Shaping a nanobody against an NTF2 family protein

The target is a nuclear transport factor 2 (NTF2) family protein from Pseudorhodoplanes sp.: MAEPVSRADVQAFYEALASRDPVRLAHCLADDVEWLMSGPVEIFSFCGYRRGKAAVVDYMARLVPSMFAVKRFEPEEIVIDGDKAAIINNIASVQKDTGRILTYQTAIFVVFSGGKVISLKGVADTFGMAEQLVGHLIDPYFCATVAAPKDVVTL

The starting binder is a nanobody: QVQLQESGGGLEQAGDSLRLSCAASGLPSSIYAAGWFRQAPGKEREFVAYINVSGSKIYYTNSVKGRFTISRDNAKNTVYLQMNSLKPEDTAVYYCARRFYPSNIYDPDEYDYWGQGTQVTVSS

Backbone model:
Amino acid sequence: MAEPVSRADVQAFYEALASRDPVRLAHCLADDVEWLMSGPVEIFSFCGYRRGKAAVVDYMARLVPSMFAVKRFEPEEIVIDGDKAAIINNIASVQKDTGRILTYQTAIFVVFSGGKVISLKGVADTFGMAEQLVGHLIDPYFCATVAAPKDVVTL
Amino acid sequence: QVQLQESGGGLEQAGDSLRLSCAASGLPSSIYAAGWFRQAPGKEREFVAYINVSGSKIYYTNSVKGRFTISRDNAKNTVYLQMNSLKPEDTAVYYCARRFYPSNIYDPDEYDYWGQGTQVTVSS
């Protein structure tokens, strides 16, 4: 029977991520942690699959901070059920080489065991992020012949 | 270690202004919302103001709306309470607090870290 994850476990993980300290982050991760952030890996270096504590620490504590300065990483919604947490985050960061501000949401599903993260899977609004990174709307030609659904709600 | 330190309290006349500051250390400002509470003698600690991480959601208790302004400077890990048009009823010890994810921003038991408090006294 899986031990329930607590709000404190999620909080400790977020504090470790925000610290950018590889030792604190490593403490929150299982040795064989699986980490997937869906998205175009050729465009967003923070996307893709990593396995193992060392790979995730290098990725989150070195690679991502080398490209982006995170200004906000605010959990908007947290749902905890058993050993799992599902979280919606509001994120703001600055792309270091252009000075552009990126604002976006992610949804992540995190599995804990013994207070350590064993799995993270996430998605983000990668289309909106791509437009922000290039600094203009992506060519609407693809969308020009398709009417928006009448009842679509923009968030 | 997380430490929150209020400053800026003091003795003022009714109608005057005062600015409280709350500097945090050991706490990443990028993930914590903030609140101000106050406690008058013989009363329970009551909610004054709240600000989320981005500053996009701000709430006040009714008695201070239009007079008090909460703000934050995440680069300095500091939260402010600008108190204008002070009234004797505002006399209290003011506490700053931080929380990871508020489900009830008005409940002091939902806040994770607290300062030691700063006294504000308003004479008529």

The site spans a helical face of the target, from Arg7 to Ala18, and strand residues from Val70 to Ile80. The nanobody's CDR1 loop reaches both, CDR2 lies against Arg72 and Glu74, and CDR3 sets aromatic rings between helix and strand. Residues are numbered sequentially along each chain, not by an antibody scheme.

All structures and outcomes here are computational predictions, not experimental measurements. Each mutant is compared with the reference, the best design so far, and every swap is in the nanobody.

1. Problem: What do I31Y, N52H, S54Q and D112E, spread across the three loops, do together? Solution: The mutant ranks far worse and has no reliable pose. In the reference, Ile31 packs against the target's Tyr14, Glu15, Ala18 and Phe73, Asn52 and Ser54 meet its Glu74 and Arg72, and Asp112 forms a salt bridge with its Arg7. Disturbing any of these could be responsible.

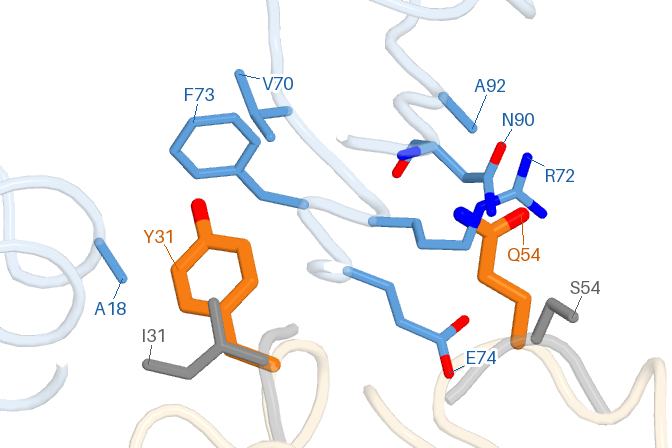
I31Y and S54Q overlaid on the reference pose near target Ala18, Arg72 and Phe73, with old side chains gray, new ones orange and target residues blue. Dashes in these pictures mark polar contacts in a single prediction; some don't hold up in repeat predictions, and the text doesn't count them.

2. Problem: How does S54K in CDR2 fare? Solution: It is predicted to be very damaging. The small serine rests against target Arg72, whereas the lysine mutant cannot be placed with confidence. A long, positive side chain probably sits poorly beside arginine.

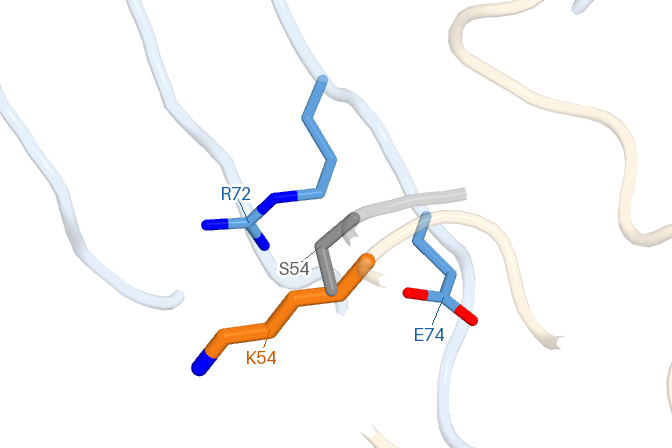
S54K beside target Arg72 and Glu74.

3. Problem: What about I31Y in CDR1 with N52S in CDR2? Solution: The calculation strongly disfavors the pair and settles on no pose. Tyrosine may be too large for Ile31's place among target Tyr14, Ala18 and Phe73, though shortening Asn52 could also cost its contact with target Glu74.

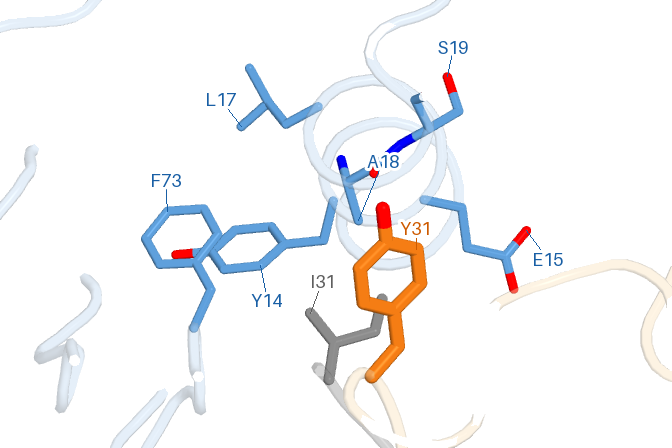
I31Y overlaid on the reference pose near target Tyr14, Glu15, Ala18 and Phe73.

4. Problem: How does CDR1 respond to I31F and Y32T? Solution: This mutant scores far below the reference, and its placement is uncertain. Tyr32 hydrogen-bonds to target Gln11 and Glu15, which threonine is probably too short to reach. A ring at position 31 may add crowding, but the effects cannot be separated.

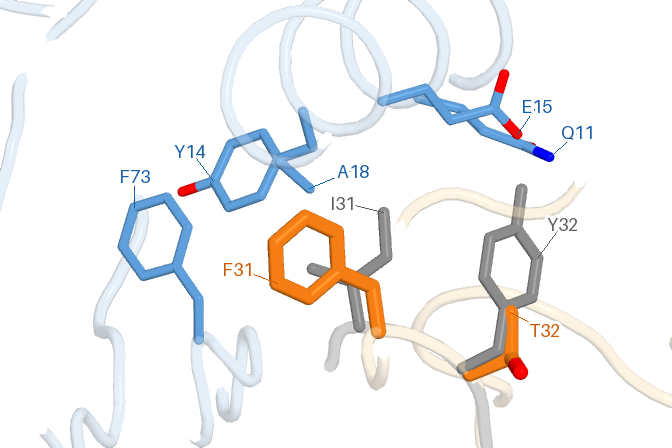
I31F and Y32T overlaid on the reference pose near target Gln11, Tyr14, Glu15 and Phe73.

5. Problem: What if Y32N and S54N put asparagine into CDR1 and CDR2? Solution: The result ranks far worse, with no dependable model of the complex. Asparagine can hydrogen-bond, but it lacks the ring that Tyr32 lays against target Glu15. It also needs more room than serine beside target Arg72.

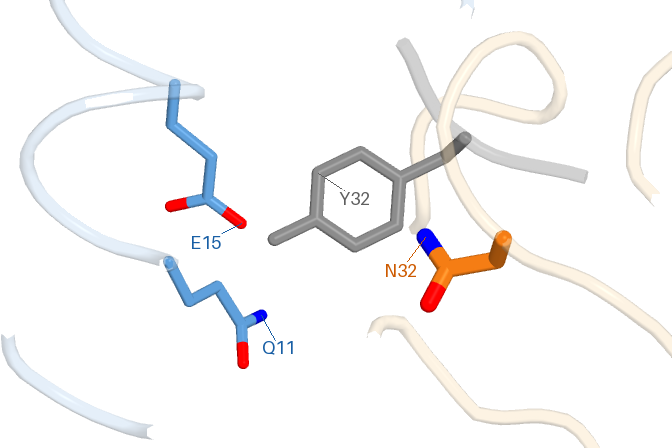
Y32N beside target Gln11 and Glu15.

6. Problem: What does Y32R do alone? Solution: It is strongly disfavored. Arginine might seem a natural partner for target Glu15, yet no convincing pose emerges. Opposite charge apparently cannot replace tyrosine's combination of flat packing and hydrogen bonding.

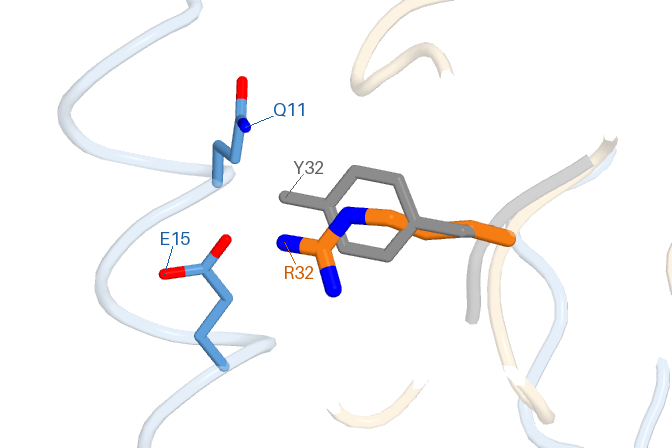
Y32R overlaid on the reference pose near target Gln11 and Glu15.

7. Problem: And S54Q by itself? Solution: It scores far below the reference, leaving the binding mode unresolved. Glutamine is neutral, so charge repulsion cannot explain both this result and the lysine one. Limited space beside target Arg72 is the simpler inference.

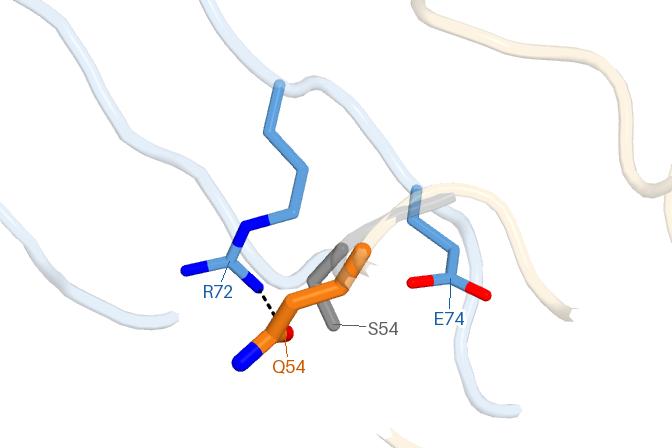
S54Q beside target Arg72 and Glu74.

8. Problem: What comes of Y101F and D112T in CDR3? Solution: The mutant ranks better and becomes the reference. Tyr101 lies along target Pro75 to Ile78, hydrogen-bonding to Arg7 and the Glu76 backbone, while Phe101 gives up those bonds and packs against Arg7 and Ile78. Thr112 trades the salt bridge to target Arg7 for a hydrogen bond to Gln11. Nearby, the binder's Glu110 takes over that bridge, its Pro102 meets target Glu76, and its Phe100 loses touch with Arg7. The loop seems to resettle, and neither swap can claim the gain alone.

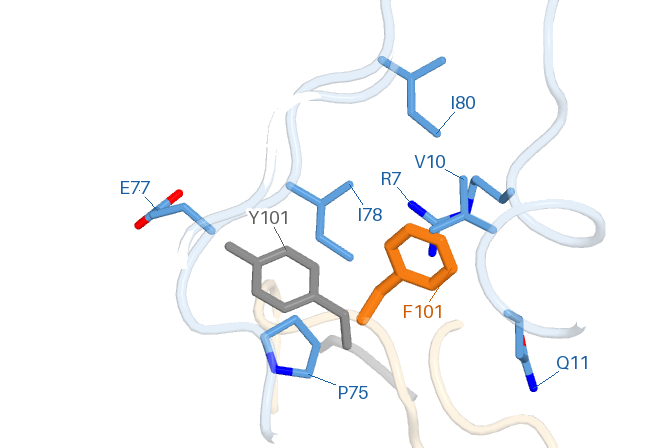
Y101F among target Arg7, Pro75, Glu77 and Ile78.

9. Problem: How does I31Y fare alongside the CDR3 swaps F100S, T112S and Y113E? Solution: The set is predicted to be very damaging and yields no trustworthy pose. Phe100 nestles among target Val10, Gln11, Tyr14, Pro75 and Ile78, a largely hydrophobic patch that serine could hardly fill. Y113E also puts an acid where tyrosine hydrogen-bonds to the target's acidic Glu15. Both are plausible causes, as are the other swaps.

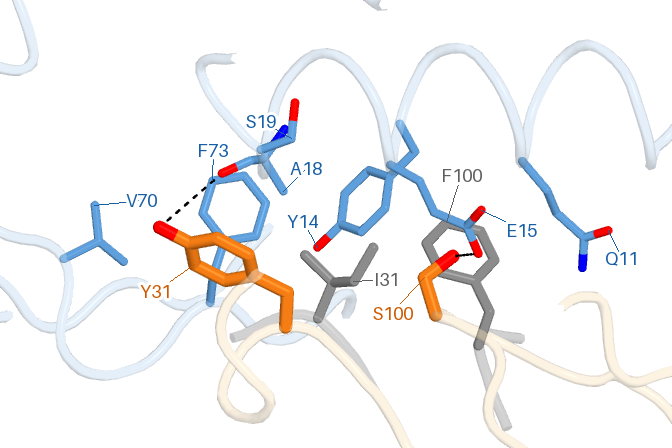
F100S and I31Y near target Gln11, Tyr14, Glu15 and Phe73.

10. Problem: What is the effect of F101W in CDR3? Solution: It is predicted to be advantageous and is carried forward. Tryptophan keeps phenylalanine's packing against target Arg7 and Ile78 and extends to Ile80. As the only swap it earns the credit, probably because its larger ring system covers more hydrophobic surface.

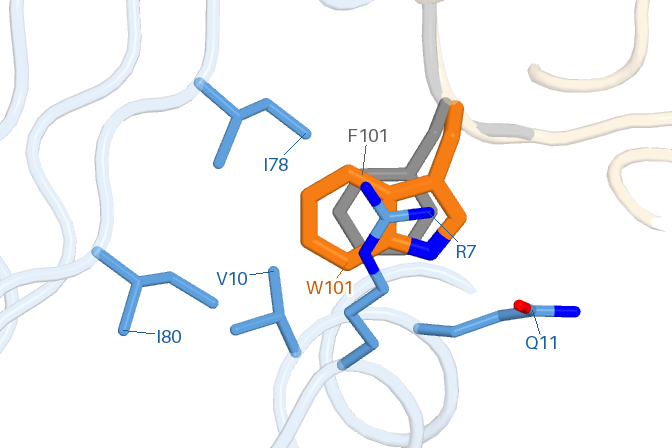
F101W among target Arg7, Val10, Ile78 and Ile80.

11. Problem: What happens with I31N, N52D, S54T and W101R, across all three loops? Solution: The mutant ranks far worse, and its position on the target is unclear. Ile31 and Trp101 both give way to polar side chains. Like charges may also clash, with Asp52 near target Glu74 and Arg101 near target Arg7.

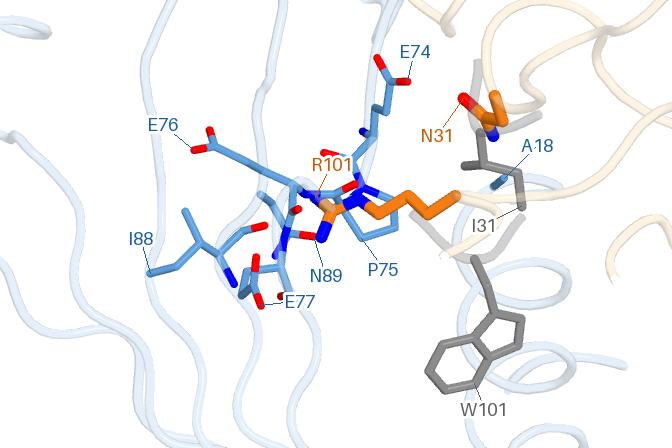
I31N and W101R overlaid on the reference pose near target Ala18, Pro75, Glu76 and Glu77.

12. Problem: Where do N52T in CDR2 and F100E in CDR3 leave the design? Solution: It falls far below the reference, without a credible pose. Burying a charge in Phe100's place by target Val10 and Ile78 is likely to be costly. Replacing Asn52 against target Glu74 may contribute too.

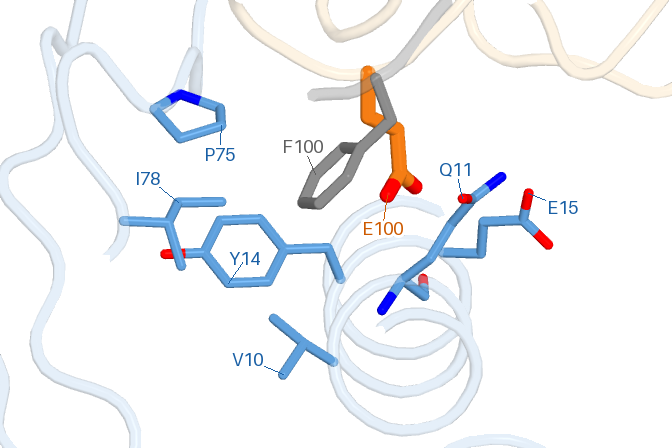
F100E overlaid on the reference pose near target Val10, Tyr14, Pro75 and Ile78.

13. Problem: What about S30T in CDR1 with N104G, Y106G and T112D in CDR3? Solution: The calculation favors this mutant, and all four swaps enter the reference. Thr30 keeps serine's backbone-to-backbone hydrogen bond with target Phe73, while its packing moves from Arg72 to Lys71. Positions 104 and 106 make no lasting target contact before or after, and Asp112 only grazes target Gln11, where threonine makes a hydrogen bond. The glycines might let the loop relax, but the contacts do not clearly explain the gain.

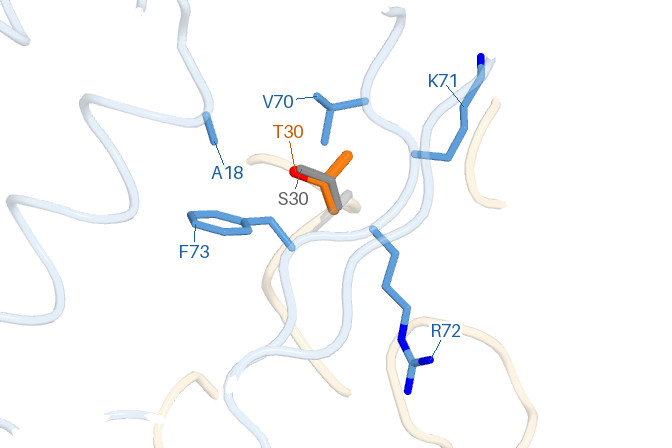
S30T beside target Lys71, Arg72 and Phe73.

14. Problem: How does D112F in CDR3 compare? Solution: It ranks far worse. Aspartate and phenylalanine both merely brush target Gln11, so the contacts offer no explanation. Since aspartate and threonine each appear in favored designs, a small polar residue may better support the loop's shape.

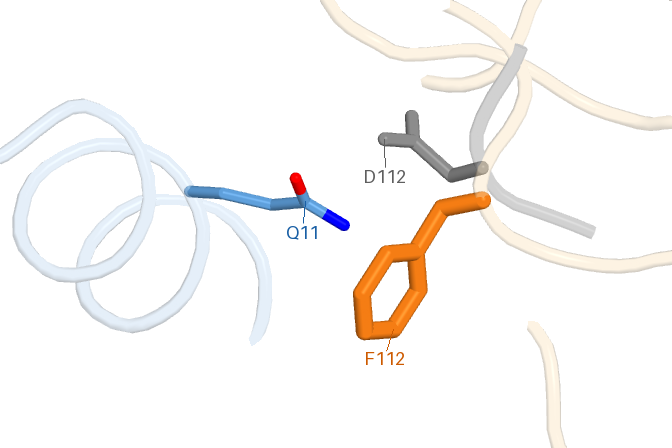
D112F beside target Gln11.

15. Problem: What do Y32K, V53A, F100M and Y113H do across the three loops? Solution: They are strongly disfavored, and no clear pose is found. The swaps remove Tyr32's hydrogen-bonding side chain, trim Val53 where it meets target Arg72 and Glu74, and exchange Phe100's ring for a flexible chain. Tyr113 only skims the target in this reference, but no swap can be singled out or cleared.

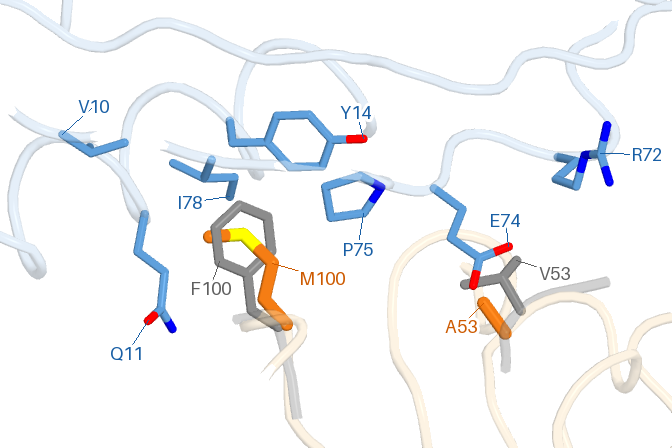
F100M and V53A near target Tyr14, Arg72, Glu74 and Ile78.

The best design overall is mutant 13, which ranks far better than the start and has a confidently predicted interface. It carries S30T, Y101W, N104G and Y106G, with position 112 back at aspartate.

Its sequence is: QVQLQESGGGLEQAGDSLRLSCAASGLPSTIYAAGWFRQAPGKEREFVAYINVSGSKIYYTNSVKGRFTISRDNAKNTVYLQMNSLKPEDTAVYYCARRFWPSGIGDPDEYDYWGQGTQVTVSS

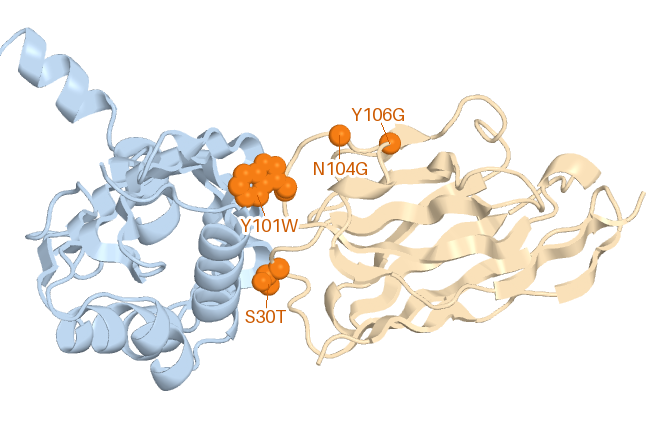
The final complex, with the target pale blue, the binder pale orange and side chains that differ from the start as orange spheres.

What does this target want from a binder? The predictions favor an aromatic core in CDR3: Phe100 between helix and strand, and Trp101 against target Arg7, Val10, Ile78 and Ile80. Beside them, the binder's Pro102 lines the strand and its Glu110 pairs with target Arg7.

In CDR1, they favor a backbone hydrogen bond from position 30 to target Phe73, a compact hydrophobic Ile31, and Tyr32 bonded to target Gln11 and Glu15. In CDR2, they keep the modestly sized Asn52, Val53 and Ser54 against target Arg72 and Glu74.

The clearest things to avoid, each disfavored on its own, are long side chains at binder position 54, arginine at 32 and phenylalanine at 112. Rings at 31 and replacements for Phe100 also look unfavorable, though they appear only alongside other swaps.